# Minibinder design review: glucosamine-6-phosphate deaminase

The target is glucosamine-6-phosphate deaminase from a Planctomycetota bacterium.

Target sequence: MKLIICEDRAEAAERLAGMLADAVKKEPRLKLGLSAGTTSLLAYAGLVRRWHEHGDFTFRYVTTFSTDEYTTLPPSDHRSTRYLMNTNLFCQVDLPREQTCIPRGDAADLDSECKAYDLLLDARDGLDVVVLGLGHNGHVGLNEPGSSAKSRTRLVDLTPSTVAAISGGERFKRVEEVPLKAITMGMADIIDAGRILLIACGVGKAEAVTRMCTARPGPANPSTLILHHPQLTVIVDRAAASGLDAEQIKKLH

Starting binder sequence: MKKVEKEPKSLEELAEILLKLQEEGNKEEFWKYVEWMQDNAIKLKGEFSLYLFEFGIDGKIKVKKLK

Backbone model:
Amino acid sequence: MKLIICEDRAEAAERLAGMLADAVKKEPRLKLGLSAGTTSLLAYAGLVRRWHEHGDFTFRYVTTFSTDEYTTLPPSDHRSTRYLMNTNLFCQVDLPREQTCIPRGDAADLDSECKAYDLLLDARDGLDVVVLGLGHNGHVGLNEPGSSAKSRTRLVDLTPSTVAAISGGERFKRVEEVPLKAITMGMADIIDAGRILLIACGVGKAEAVTRMCTARPGPANPSTLILHHPQLTVIVDRAAASGLDAEQIKKLH
Amino acid sequence: MKKVEKEPKSLEELAEILLKLQEEGNKEEFWKYVEWMQDNAIKLKGEFSLYLFEFGIDGKIKVKKLK
């Protein structure tokens, strides 16, 4: 694991944006896993800016796979992953729509949708790079506690603590608005990615970051299942790193 | 792929359309223009240096002319 400690959220997001631009430049046919957390969206704004200003890379041949989508929400609903990703990234760069894969949370047959997503991932031989946030309970994507390392794309029940954590903000203003189920990319596809870029910012993430690094590896904390990935980079601000001491930081080097 | 009622000829026209649709609460037509924008971003690339499109997590757009 490589640990990058930035001054604040803006610096961390800009660091991630630079890494993504470099990845696309080096591999124009990149297979890119994307999460839609607020810090990830800030990084995508930086990536869009770089695409407009530098002109030295293209998304034309990139394929993207979003990590999760809430059930019941159509793409035109601003709370859906499809809406957030399209507006914050896909519609602002030269990435063809048909190359931006996200499961349909409003599908009539959610089981078939999950199986179709796995077929798309398999047809592309998985991901070169995946971008992850970190949930307060250690979830990545929406692989909640109990998710096995072998899990594939599936319908999941959100834990009450995840529902509470994502409510009360601009996306889901009230707890009653949060869908109770989601489709998530499985841990197997995340673990199999060529590189993992995980970003976590703010003091509210400090405990989750510490537990990821110190807890016994296992499904009870899904973030622990990626800790020993040979190409894991963890990007944090000082607040999110505040639960790590100097010995822990040295050991993670 | 869904078609839009009026194809914008510039980022300025696109911005006017999107802001009007947002104000009217016409979410379905607004989404069609987002999809159109995704399909046509390369045609508009040079104009983004003149306009900043900010899409909020609350689903609202802000457009700022930079020069």

All structures and binding outcomes here are computed predictions, not experimental measurements.

## Gln38Arg

Gln38Arg, in the binder's second helix, reduces predicted binding relative to the starting design, which remains the reference. The glutamine hydrogen-bonds to target Asn86 and lies against Phe90, Cys91 and Arg97. The variant cannot be placed reliably on the target, perhaps because a longer, positive side chain fits poorly beside Arg97.

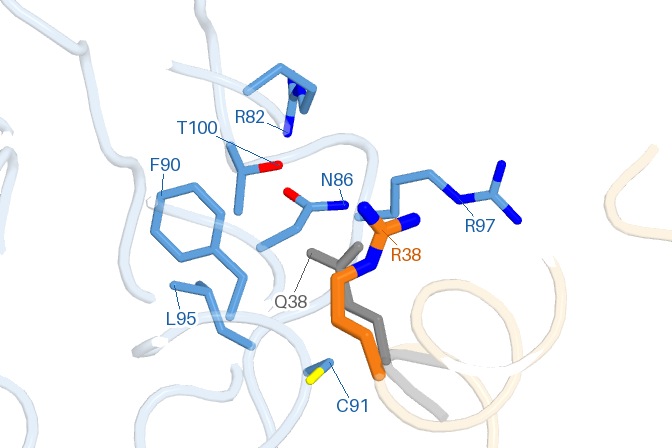
Gln38Arg overlaid on the reference pose, with the old side chain gray, the new one orange and target residues, including Asn86 and Arg97, blue. These views use one predicted model apiece and draw its polar contacts as dashes; the description keeps to bonds found in a majority of the models.

## Phe53Ser

Predicted affinity decreases with Phe53Ser, in the binder's first strand. The phenylalanine only grazes target Gln92, yet the variant has no dependable bound model. So marginal a contact hardly explains this; the ring may instead support the binder's fold.

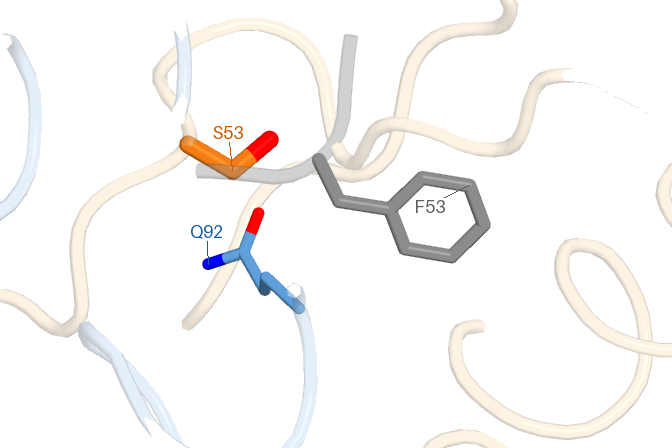
Phe53Ser overlaid on the reference pose beside target Gln92.

## Met37Lys

Met37Lys, in the second helix, lowers predicted affinity. Methionine rests against target Cys91, while the lysine variant finds no convincing placement. A charge is probably costly at this nonpolar contact.

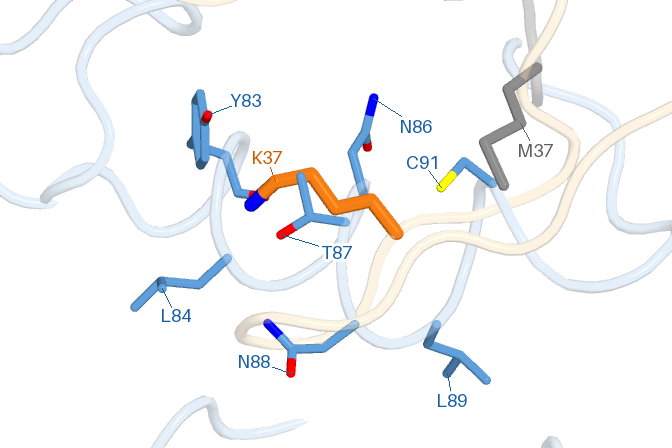
Met37Lys overlaid on the reference pose near target Thr87 and Cys91.

## Ile57Leu

With Ile57Leu, in a binder loop, predicted binding is improved, and this variant becomes the reference. Leucine keeps the contacts with target Leu84 and Arg171 and also reaches Glu170. Elsewhere, binder Glu35 gains a backbone hydrogen bond to target Arg97, and binder Phe55 loses touch with Gln92. Moving the side chain's branch outward plausibly gives a better fit.

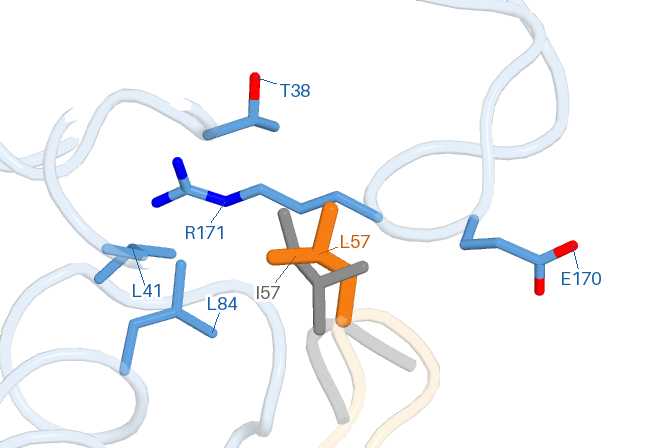
Ile57Leu among target Leu84, Glu170 and Arg171.

## Ile42Tyr, Lys45Trp and Leu57Ile

Combining Ile42Tyr and Lys45Trp in the second helix with the reversion Leu57Ile sharply decreases predicted affinity. In the reference, binder Ile42 brushes target Asp94, Lys45 meets Trp51, and Leu57 lies against Leu84, Glu170 and Arg171. No reliable complex emerges for the variant. The new aromatic rings may crowd the interface, but their effects cannot be separated from the reversion.

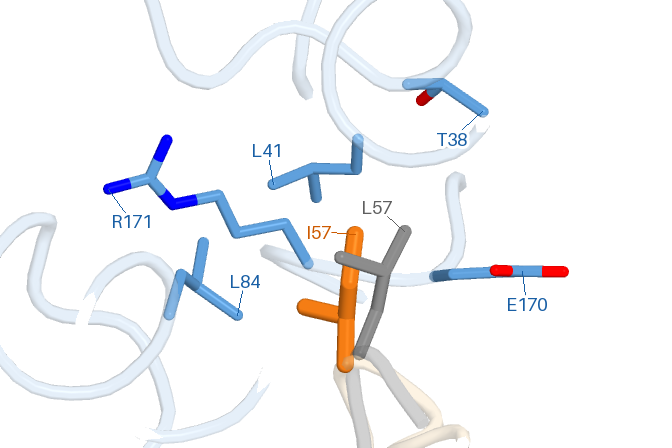
Leu57Ile with target Leu84, Glu170 and Arg171.

## Glu35Leu

Glu35Leu, in the second helix, increases predicted affinity and is carried forward. It gives up a salt bridge to target Arg97 while retaining the packing and backbone hydrogen bond with that residue. Leucine may suit the hydrocarbon stretch of arginine, and a salt bridge can be worth little once the cost of shedding water is paid.

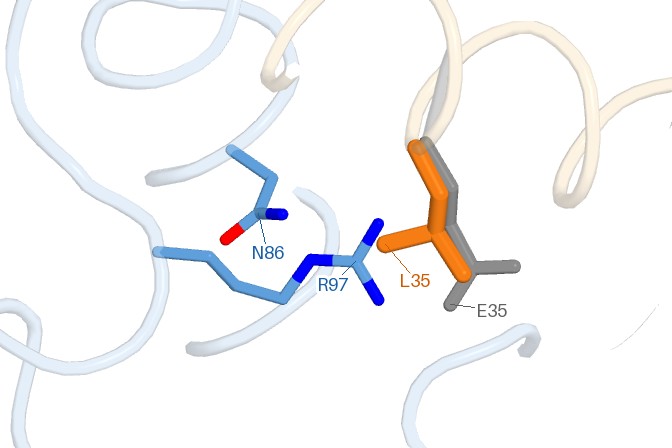
Glu35Leu beside target Asn86 and Arg97.

## Ala41Ser, Phe48Tyr and Leu57His

Predicted binding is reduced when the helix mutations Ala41Ser and Phe48Tyr accompany Leu57His. Serine trades alanine's packing against target Val93 for a hydrogen bond to its backbone, and tyrosine keeps target His52 but loses Gln92. Histidine still touches target Leu84, but exchanges Glu170 and Arg171 for Thr38 and Leu41 and loses a backbone hydrogen bond to His78. All three add polarity where nonpolar packing may serve better, though none is tested alone.

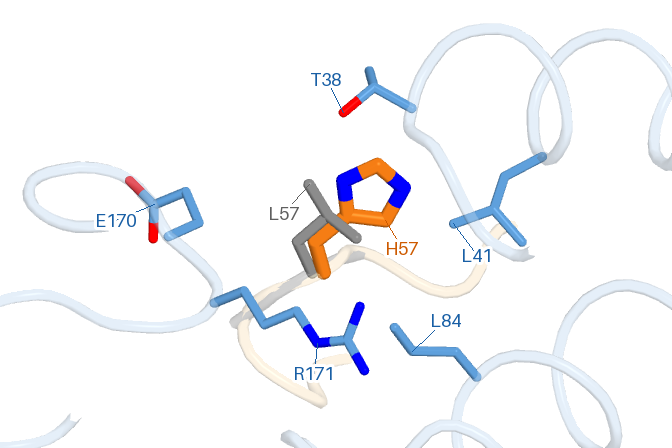
Leu57His among target Thr38, Leu41, Leu84, Glu170 and Arg171.

## Val4Pro, Trp31Phe and Met37Leu

Val4Pro in a loop, with Trp31Phe and Met37Leu in the second helix, greatly reduces predicted binding. Binder position 4 has no persistent target contact before or after. Phe31 keeps tryptophan's contacts with target Pro75, Ser76, Tyr83 and Asn86 but loses Arg82, while Leu37 still meets Cys91. These small differences do not account for so large a drop.

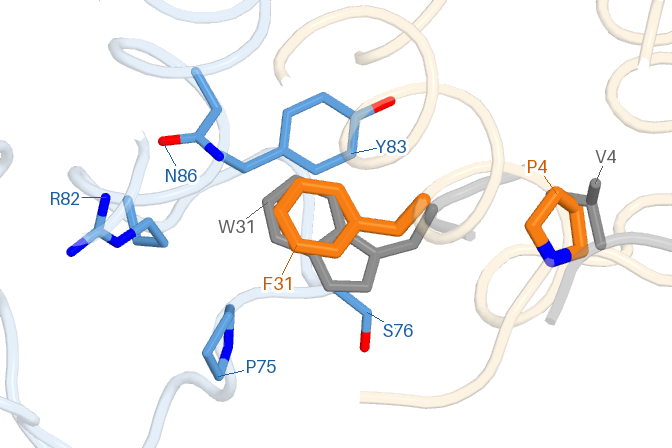
Trp31Phe and Val4Pro, with target Pro75, Arg82 and Tyr83.

## Lys27Gln and Ser49Lys

Together, Lys27Gln and Ser49Lys in the second helix improve predicted binding, and both enter the reference. Neither original residue engages the target consistently. Gln27 now hydrogen-bonds to the backbone of target Ser76, Lys49 lightly touches His52 and Glu53, and binder Gly59 gains a backbone hydrogen bond to Tyr83. The added bonds or a positive charge near Glu53 could each contribute.

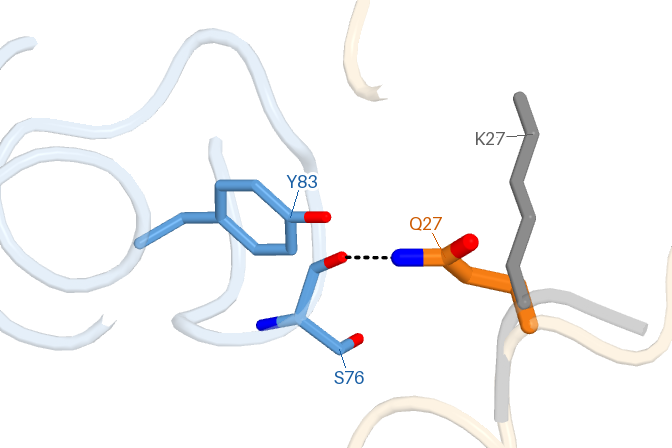
Lys27Gln near target Ser76 and Tyr83.

## Met37Arg

Predicted affinity falls steeply with Met37Arg. Where methionine sat against target Cys91, arginine leaves the binder without a trustworthy docked position. As with lysine, the likely problem is charge at a nonpolar contact.

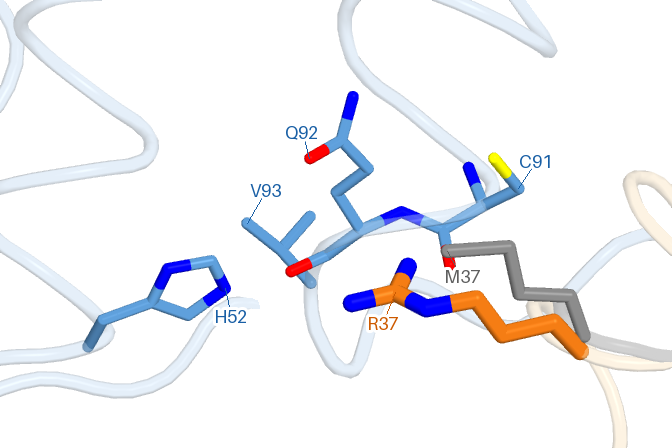
Met37Arg overlaid on the reference pose near target Cys91, Gln92 and Val93.

## Trp31Phe and Leu52Pro

Pairing Trp31Phe with Leu52Pro, in the first strand, decreases predicted affinity. Phenylalanine retains all of tryptophan's partners, and binder position 52 has no lasting target contact in either form. Binder Phe30, Val34 and Gln38 gain contacts with target Tyr83, Asn86 and the Leu95 backbone, respectively. However, binder Gln27 loses its bond to Ser76, and Leu57 parts from Leu84 and Arg171. Proline, which lacks a backbone amide hydrogen, may disturb the strand and the loop beyond it.

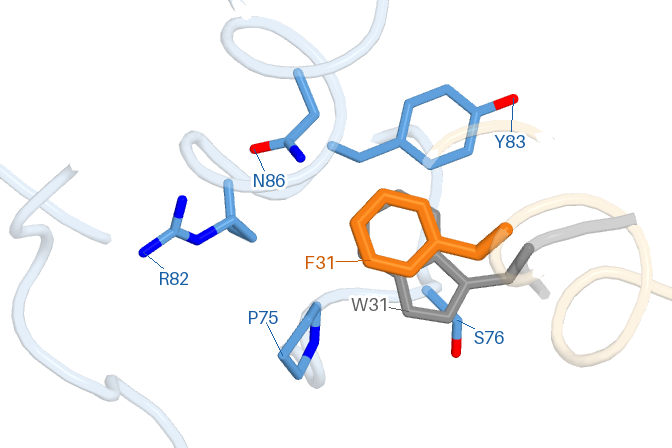
Trp31Phe among target Pro75, Ser76, Arg82, Tyr83 and Asn86.

## Leu57Glu

Leu57Glu strongly reduces predicted binding. Leucine fits against target Leu84, Glu170 and Arg171, whereas the variant yields no credible complex. Glutamate probably sacrifices hydrophobic contact and is repelled by Glu170, despite the nearby arginine.

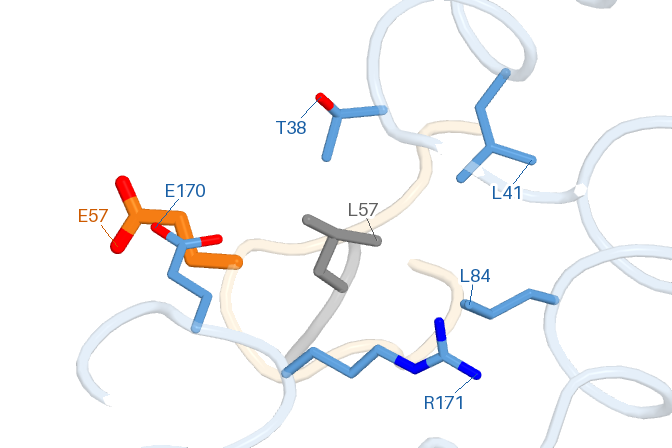
Leu57Glu overlaid on the reference pose near target Leu84, Glu170 and Arg171.

## Gln38Arg, Phe53Leu and Phe55Ile

Gln38Arg with the strand mutations Phe53Leu and Phe55Ile brings a large decrease in predicted affinity. In the reference, binder Gln38 bonds to target Asn86, Phe53 skims Gln92, and Phe55 covers Thr87 and Cys91. The variant's bound position is uncertain. Gln38Arg is already unfavorable alone, so the cost of replacing the rings is unknown.

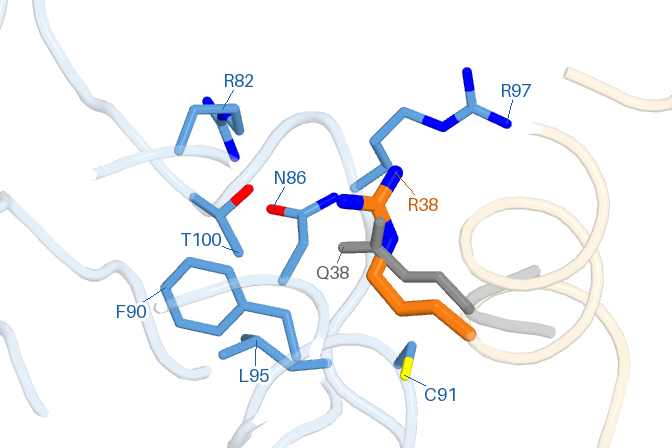
Gln38Arg overlaid on the reference pose near target Asn86, Phe90, Cys91 and Arg97.

## Ser10Asn, Trp31Phe and Gly46Lys

Predicted affinity increases with the loop mutation Ser10Asn and the helix mutations Trp31Phe and Gly46Lys, making this the new reference. Binder positions 10 and 46 form no stable target contacts before or after, and Phe31 keeps tryptophan's partners. Binder Phe30 again gains target Tyr83, Val34 gains Asn86, and Gln38 bonds to the Leu95 backbone. The hydrogen bonds from binder Gln27 to Ser76 and Gly59 to Tyr83 disappear.

The smaller ring may let the helix settle closer. Still, Trp31Phe also occurs in two variants with reduced predicted binding and never alone, so it cannot take the credit.

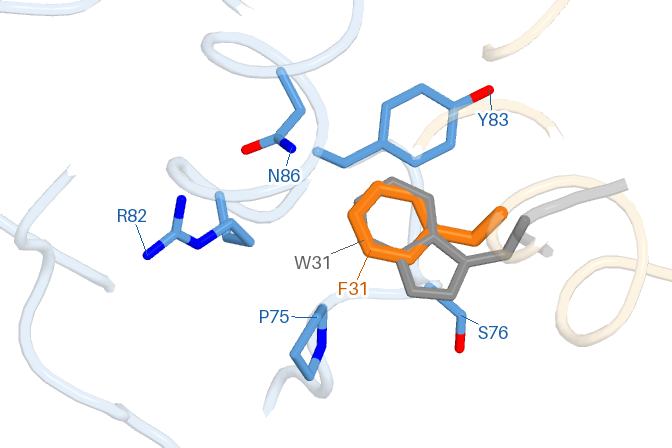
Trp31Phe beside target Pro75, Ser76, Arg82, Tyr83 and Asn86.

## Val34Arg

Val34Arg, in the second helix, greatly lowers predicted affinity. Valine nestles among target Asn86, Thr87 and Cys91. No well-defined complex is found with arginine, which is probably too large for that space.

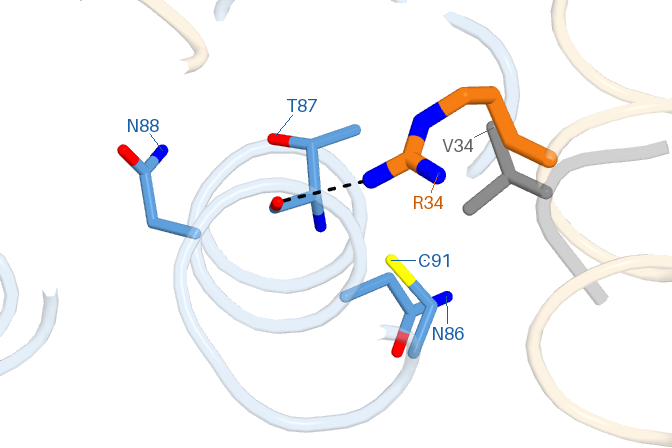
Val34Arg among target Asn86, Thr87, Asn88 and Cys91.

## Val34Leu

With Val34Leu, predicted binding is reduced, though less than with arginine. Leucine keeps target Thr87 and reaches Tyr83, but loses Asn86 and Cys91. Binder Phe31 also loses Arg82 and Asn86, and Gln38 no longer bonds to Asn86. Even one extra carbon seems to displace its neighbors.

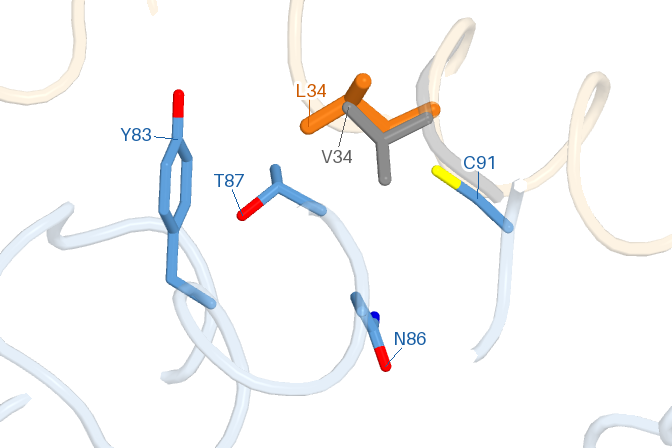
Val34Leu among target Tyr83, Asn86, Thr87 and Cys91.

## Met37Val

Met37Val causes a large drop in predicted affinity. Valine still touches target Cys91 but not Gln92, which methionine reaches in this reference. Binder Lys45 loses its hydrogen bonds to the backbones of target Trp51 and His54, and binder Phe55 loses Cys91. Nonpolar character alone appears insufficient here: methionine's reach, flexibility and better suitability for a helix may all matter.

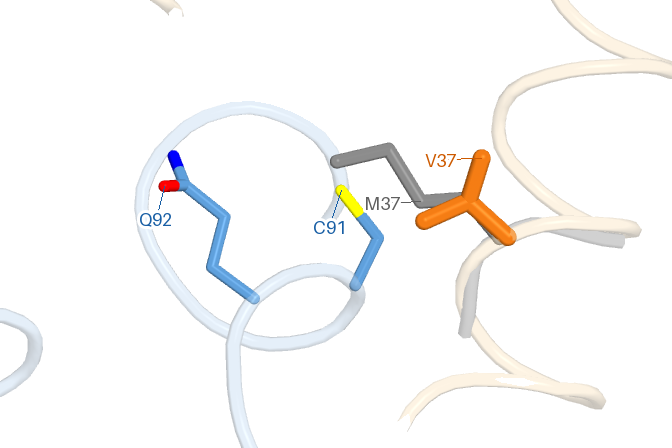
Met37Val beside target Cys91 and Gln92.

## The final design and what the target favors

The best design carries Ser10Asn, Lys27Gln, Trp31Phe, Glu35Leu, Gly46Lys, Ser49Lys and Ile57Leu. Its predicted binding is greatly improved over the start, and its interface is modelled with confidence.

Final binder sequence: MKKVEKEPKNLEELAEILLKLQEEGNQEEFFKYVLWMQDNAIKLKKEFKLYLFEFGLDGKIKVKKLK

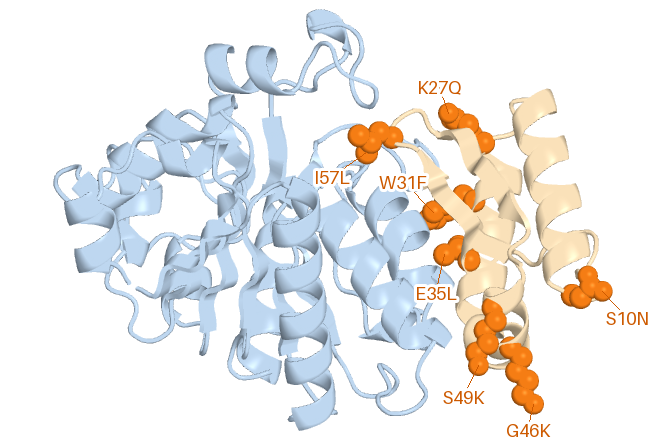
The final complex, with the target pale blue, the binder pale orange and side chains that differ from the start as orange spheres.

The predictions favor a binder helix fitted closely against target Asn86, Thr87 and Cys91. Its central residues are a compact valine at 34, a flexible, nonpolar methionine at 37, and a neutral glutamine at 38 that hydrogen-bonds to Asn86 and the Leu95 backbone.

Around them, the favored designs have an aromatic ring at binder position 31 against target Pro75 and Tyr83, leucine at 35 along Arg97, and leucine at 57 against Leu84, Glu170 and Arg171. Binder Asp39 pairs with target Arg97, Lys45 meets Trp51, and Phe55 covers Thr87 and Cys91, although no variant isolates these three.

The predictions argue against extra bulk at binder position 34, charge or a short branched side chain at 37, arginine at 38, serine in place of Phe53, and glutamate at 57.